# Side-chain changes in a minibinder against ribosomal RNA large subunit methyltransferase H

The target was ribosomal RNA large subunit methyltransferase H from unclassified Bdellovibrionales, possibly a single domain of it.

Target sequence: MKCGFYFLRGKTSAWAEAAAEEYTTKISNYIPFKREGLKSKLAERSKFEEKRRAEAEAILSKINPRDFVILFDESGRAFKNSIEFSREIVKTIESGANRLVFIIGGPYGFDERVTAVARARWSLSLLTMNHHVAQIAALEQIYRALTIWKGVPYHN

Starting 70-residue minibinder: SRERRERFVREVPDAAPDVLERMARRLVSSASADRFGRISRKAAAEVLQFWVRRGLVSDDDLDALLEELR

Here is the predicted structure of the unmutated complex.
């Protein structure tokens, strides 16, 4: 099982990049894991829909037809707690899929081409989050699920 | 081959919706294939083109997709 984690690049933040890299290292001890920021090709002044389509092209360039694709999206399935969330991630890891891919959405939502290839859409929170915080929250929950999967003390 | 990929990319926009869904069922999970039947025909064709252009479809699968176009 390999895992990819993709997000749309925006303004850089030193603290967020450092935190994300720390999680990437910890997750990589459990499974092959690649974290990558994606660039869309459109100018800042482009229309909302054009930006969404350009982001979809960047996303689609990183996923294969048989990938198990999970979208982190505010309109996705909400979970009661971290235990429920971790069980769903573990089920996905144990699904027998060749590669698991997490996609963090941008501010324009997902184009239908992306939602068509997704196996699941999950929400990290009912509250709106900054995109850096959303990425780190996703990484934290993935890491927590891996510790539960391998019986390593972390979850309290 | 590259020539076969280019032929597919050129011809798939003309495919009927049921053909596009059958192509998707060869490549993706059943849940994702069902979604191909619900999105616009243009969007479904564009996803298939994108994967074929990028070389993400095996030669065997590409041959099967080309047969669906006949």
């Amino acid at each position: 099982m390999k895992c990819g984690f993709y997000f749309l690049r925006g303004k850089t933040s030193a603290w967020a990049e450092a935190a994300a890299e720390e999680y990437t290292t910890k997750i990589s001890n459990y499974i092959p894991f690649k974290r990558e920021g994606l660039k869309s090709k459109l100018a800042e002044r482009s229309k909302f829909e054009e930006k969404r389509r350009a982001e979809a092209e960047a996303i689609l360039s990183k996923i294969n037809p048989r990938d198990f694709v999970i979208l982190f999206d505010e309109s996705g399935r909400a979970f009661k707690n971290s235990i429920e969330f971790s069980r769903e991630i573990v089920k996905t890891i144990e699904s027998g899929a060749n590669r698991l891919v997490f996609i963090i959405g941008g501010p324009y939502g997902f184009d239908e081409r992306v939602t068509a290839v997704a196996r699941a859409r999950w929400s990290l929170s009912l509250l709106t989050m900054n995109h850096h915080v959303a990425q780190i929250a996703a990484l934290e929950q993935i890491y927590r699920a891996l510790t539960i999967w391998k019986g390593v003390p972390y979850h309290n | 081959s590259r020539e076969r990929r280019e032929r597919f990319v050129r011809e798939v926009p003309d495919a009927a919706p049921d053909v596009l869904e059958r192509m998707a069922r060869r490549l993706v999970s059943s849940a994702s294939a069902d979604r191909f039947g619900r999105i616009s025909r243009k969007a479904a064709a564009e996803v298939l083109q994108f994967w074929v252009r990028r070389g993400l479809v095996s030669d065997d699968d590409l041959d099967a997709l080309l047969e669906e176009l006949r």

The site comprised two helical stretches of the target, R53 to S61 and E112 to V117, and the loops following them. Its nonpolar residues L60, P65, A116 and V117 were accompanied by charged ones, including R53, E112, R113 and R119.

All structures and outcomes here were computed, and none was measured. Each change was made to the binder, in the best design so far, called the template.

## Variant 1: I39R and F50Q

With I39R and F50Q in place, the target was predicted to be engaged about as well as by the starting design, which remained the template. In a binder loop, I39 had rested on target E112 and A116, whereas arginine lay near the like charge of target R121. In helix 4, F50 had covered target L60 and S61, and glutamine kept only L60. New hydrogen bonds elsewhere, to target R66 and I63, may have offset these losses.

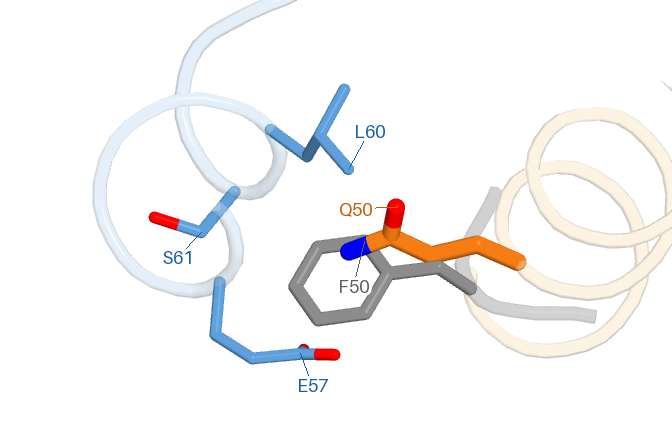
F50Q beside target E57, L60 and S61, with the old side chain gray, the new one orange and target residues blue. Dashes in these pictures mark polar contacts in a single prediction; a bond that most other predictions lack is treated as absent in the text.

## Variant 2: W51V

Upon W51V, the complex was predicted to form less readily. The helix 4 tryptophan had lain against target P65 and V117, and with valine the binder could not be placed reliably. Valine was probably too small to span those residues.

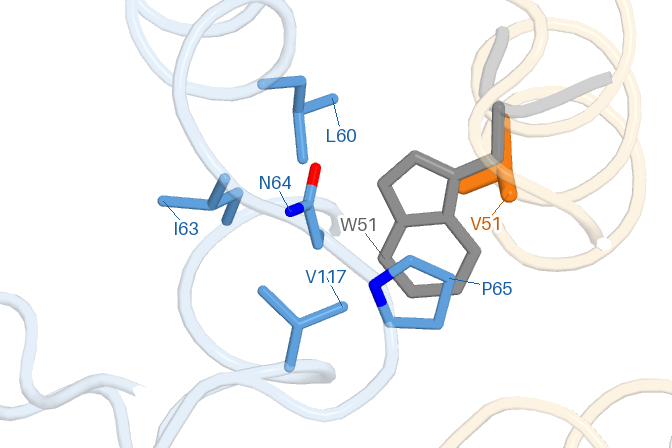
W51V laid onto the template's pose, with target L60, P65 and V117.

## Variant 3: E46G

The E46G variant, set against the template, was a roughly equivalent binder in the prediction and was not kept. Glycine removed the salt bridges from helix 4 to target R53 and R113. Binder S29 gained a hydrogen bond to target R119, possibly in compensation.

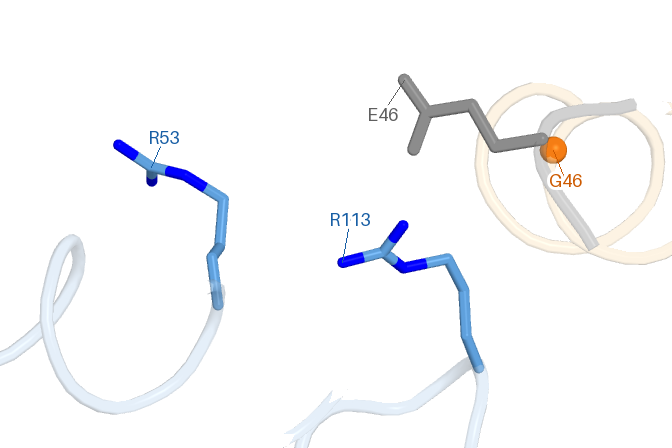
E46G with target R53 and R113.

## Variant 4: I39L and F50I

Variant I39L/F50I was modelled as a greatly improved binder and became the template. Leucine retained the packing on target E112 and A116, while isoleucine met target E57 and L60 instead of L60 and S61. Binder W51 gained a hydrogen bond to the backbone of target L60, and binder L27 reached target P65, although binder S40 and A43 lost contact with target E112. The two aliphatic side chains may have seated the binder better, but neither could be credited alone.

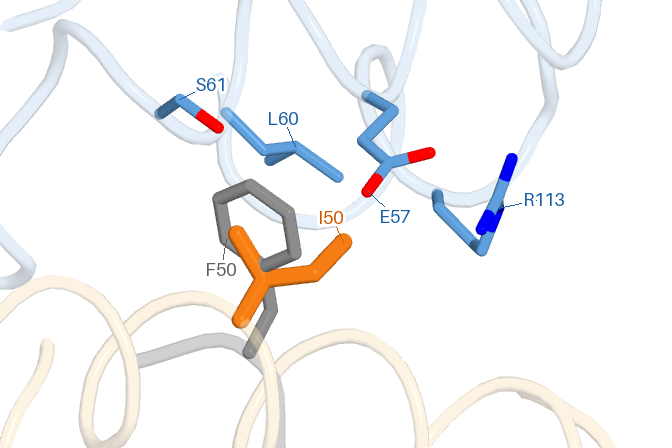
F50I among target E57, L60, S61 and R113.

## Variant 5: R54H

With R54H, the binder was predicted to hold the target more tightly, and the change was carried forward. Both side chains leaned on target S61 from helix 4, so the contacts did not explain the gain.

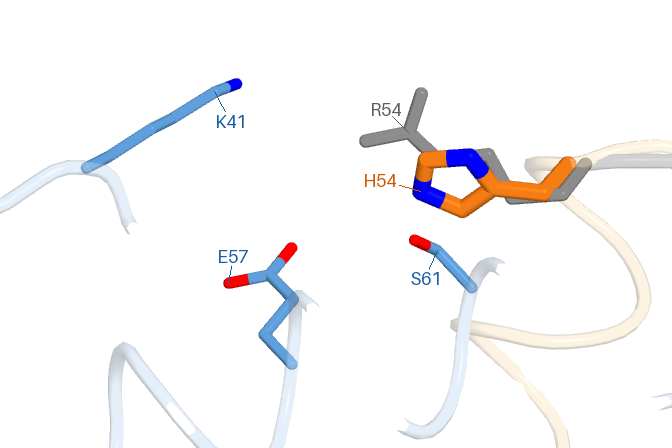
R54H with target K41, E57 and S61.

## Variant 6: L39Q

With L39Q in place, predicted engagement of the target was far worse than with the template. Leucine had covered target E112 and A116, and glutamine left no dependable bound arrangement. An amide probably suited the alanine methyl group and the glutamate's carbon stem poorly.

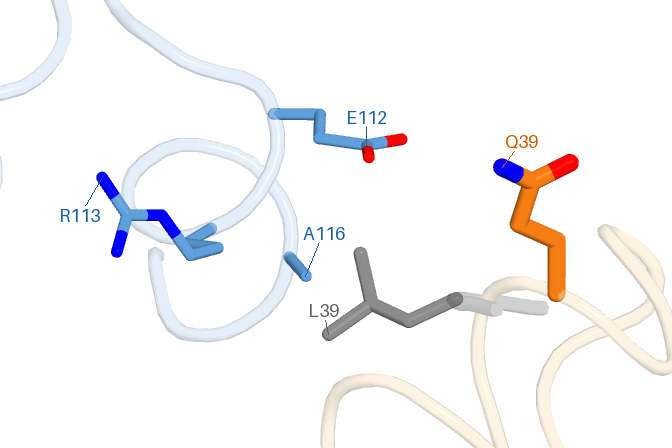
L39Q overlaid on the template's pose, near target E112, R113 and A116.

## Variant 7: E46A

Upon E46A, the modelled complex formed less readily. Alanine gave up the salt bridges to target R53 and R113 and only grazed R113. Lost charge pairing was at most a partial explanation, since glycine had been tolerated in the earlier template.

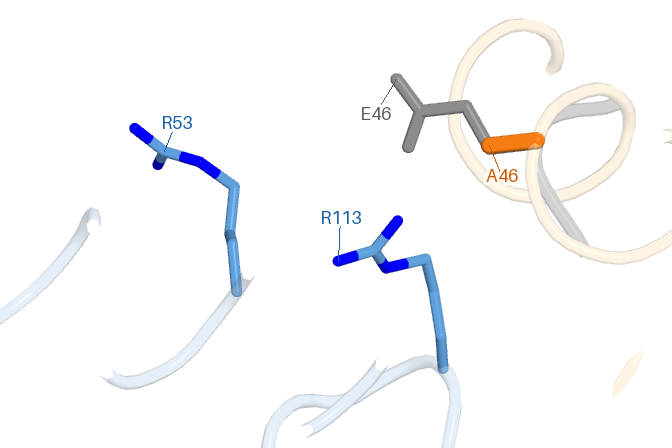
E46A with target R53 and R113.

## Variant 8: W51M

The W51M variant was predicted to be a far weaker binder than the template. Tryptophan had packed against target L60, P65 and V117, with hydrogen bonding to the backbone of L60 and I63. Methionine gave no trustworthy placement. As with valine, nonpolar character seemed insufficient without the broad indole ring and its NH donor.

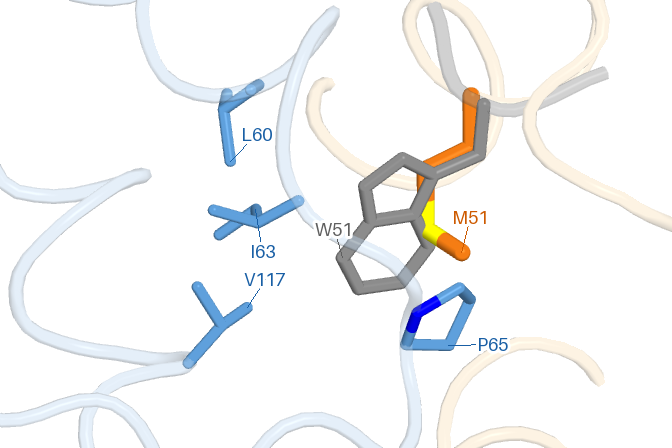
W51M superimposed on the template's pose, with target L60, I63, P65 and V117.

## Variant 9: L39N

Variant L39N behaved in the calculation as a severely compromised binder. Without leucine against target E112 and A116, the binder's position was again uncertain. Both amides pointed to a need for hydrocarbon here, which arginine's longer stem may have partly met in variant 1, though that case involved another template and a second change.

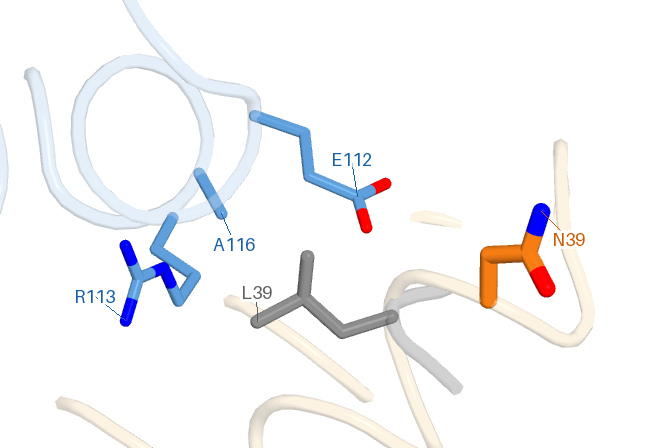
L39N laid onto the template's pose, near target E112, R113 and A116.

## Variant 10: E46H

With E46H, the binder was expected to bind about as tightly, and the template kept glutamate. Histidine traded the salt bridges to target R53 and R113 for hydrogen bonds and packing with target E57 and R113. One set of polar contacts apparently stood in for the other.

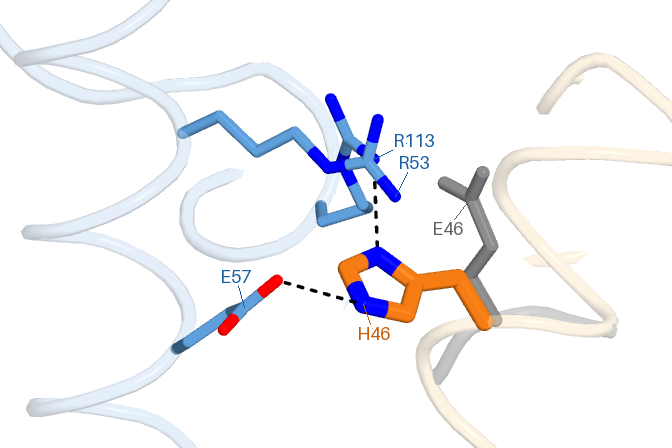
E46H with target R53, E57 and R113.

## Variant 11: S32D

With S32D in place, the target was predicted to be engaged better, and this variant became the template. The helix 3 serine had only brushed target residues A116 to R119, whereas aspartate lay against R119 and formed a salt bridge with it. That charge pair plausibly drove the gain. Elsewhere, the backbone of binder L27 gained a hydrogen bond to target R66, while binder D61 lost its salt bridge to that arginine.

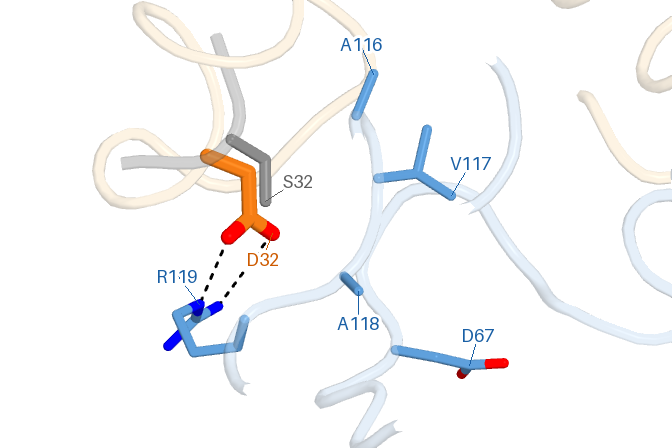
S32D with target D67 and A116 to R119.

## Variant 12: F36W

Upon F36W, the complex was computed to form less readily. Both rings touched target V117 from helix 3. The larger indole may have fitted less comfortably, but the contacts showed no cause.

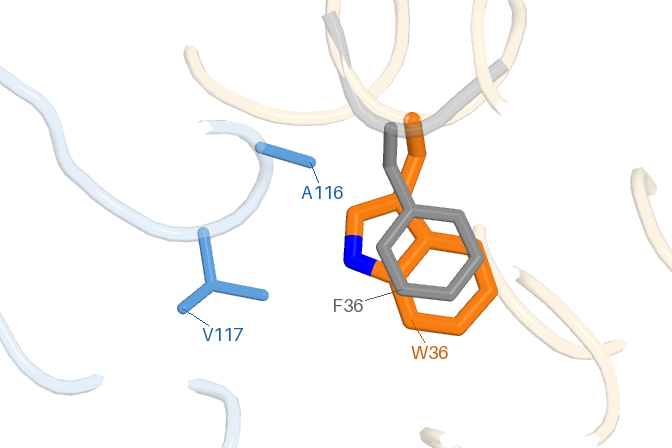
F36W beside target A116 and V117.

## Variant 13: S29E and S40H

The S29E/S40H variant, set against the template, was a far weaker predicted binder. Both changes lay in binder loops. Glutamate lost serine's hydrogen bond to target R119 and scarcely reached it despite the opposite charge. Histidine made no lasting contact where S40 had skimmed target E112. The missing hydrogen bond may have mattered, but the two effects were not separated.

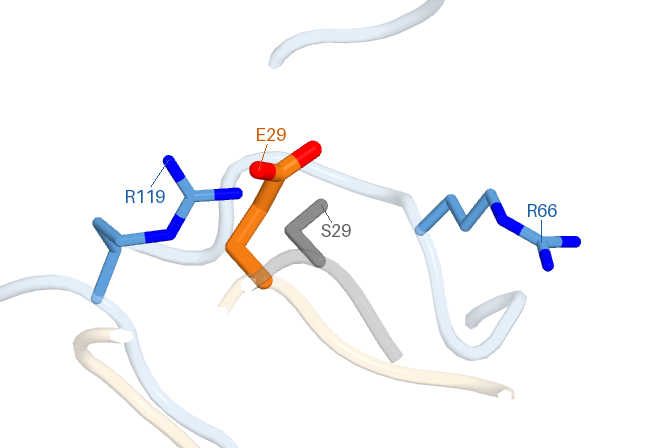
S29E with target R66 and R119.

## Variant 14: R35L and F36I

Variant R35L/F36I was modelled as a heavily compromised binder. The two helix 3 positions still met target A116 and V117, respectively, but leucine could not replace arginine's hydrogen bond to the backbone of target A118. Binder A31 and D32 also stopped packing against target R119. Either change could have unsettled this helix.

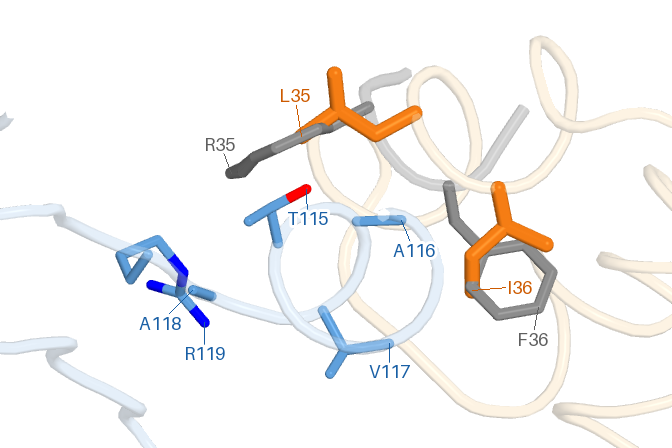
R35L and F36I along target T115 to R119.

## Variant 15: S29I

With S29I, predicted binding was much less tight. Isoleucine rested against target R119 in place of serine's hydrogen bond, and binder A31 lost its contact there. Together with variant 13, this suggested that a small hydrogen-bonding side chain suited the position.

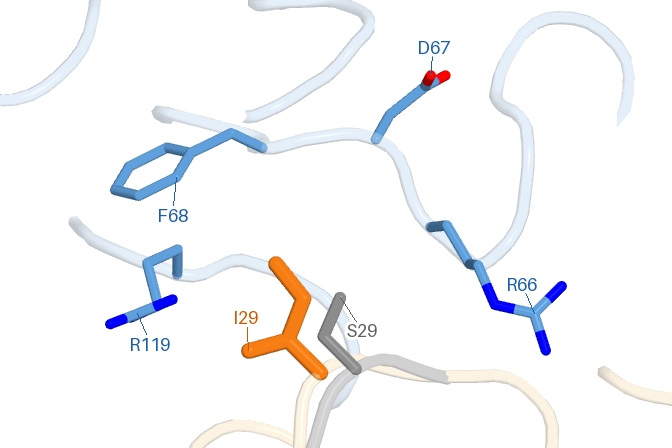
S29I with target R66, D67, F68 and R119.

## Variant 16: F36L

With F36L in place, the target was engaged worse in the model than by the template. Leucine still reached target V117, while binder A31 lost target R119 and a few contacts formed elsewhere. Since larger and smaller replacements both fared worse, phenylalanine's shape probably mattered.

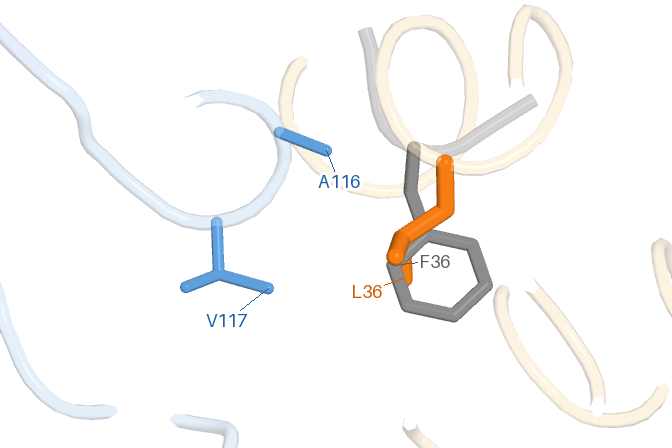
F36L beside target A116 and V117.

## Variant 17: D32P and E46D

Upon D32P and E46D, the complex was predicted to form less readily. Proline lost the salt bridge to target R119, while aspartate at binder position 46 preserved those to target R53 and R113. This made proline the likelier cause, though it was not tested alone.

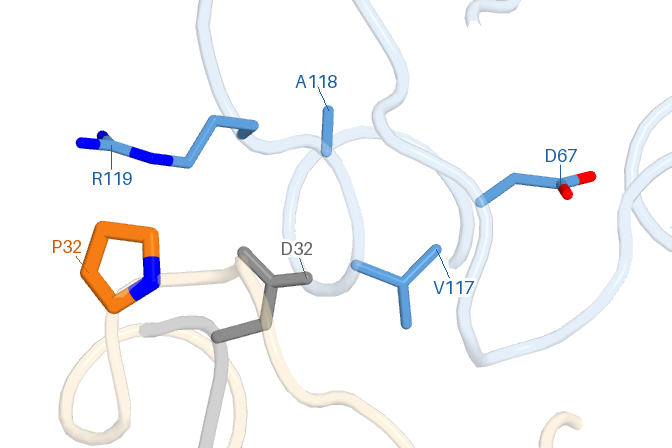
D32P with target D67, V117, A118 and R119.

## The final design and what the target wants

The best design was variant 11, carrying S32D, I39L, F50I and R54H. It was predicted to bind far better than the start, with a confidently modelled interface.

Final sequence: SRERRERFVREVPDAAPDVLERMARRLVSSADADRFGRLSRKAAAEVLQIWVRHGLVSDDDLDALLEELR

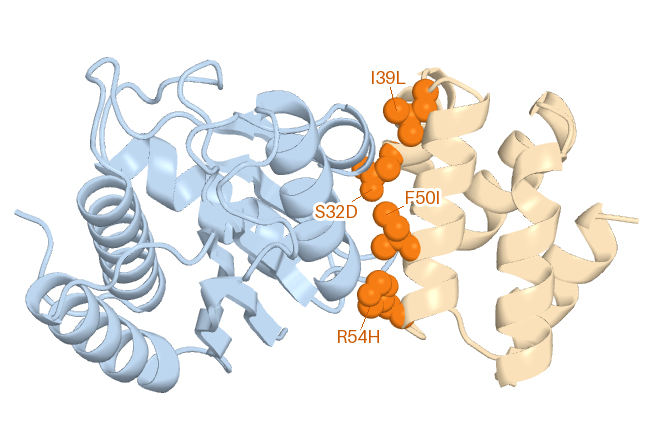
The final complex, with the target pale blue, the binder pale orange and side chains that differ from the start as orange spheres.

The predictions favored a nonpolar core on the binder: W51 across target P65 and V117, hydrogen bonded to the nearby backbone, F36 on target V117, and the pairing of L39 on target E112 and A116 with I50 on target E57 and L60. Around it, they favored a small hydroxyl at binder position 29 and a carboxylate at 32, both facing target R119, and histidine over arginine at 54. Binder R35 bonded to the backbone of target A118, though its contribution was never isolated. Binder position 46 was less demanding, accepting histidine and, in the starting design, glycine, but losing ground with alanine.

The predictions disfavored amides at binder position 39, smaller nonaromatic side chains at 51, tryptophan or leucine at 36, and changes that gave up the polar bonds to target R119.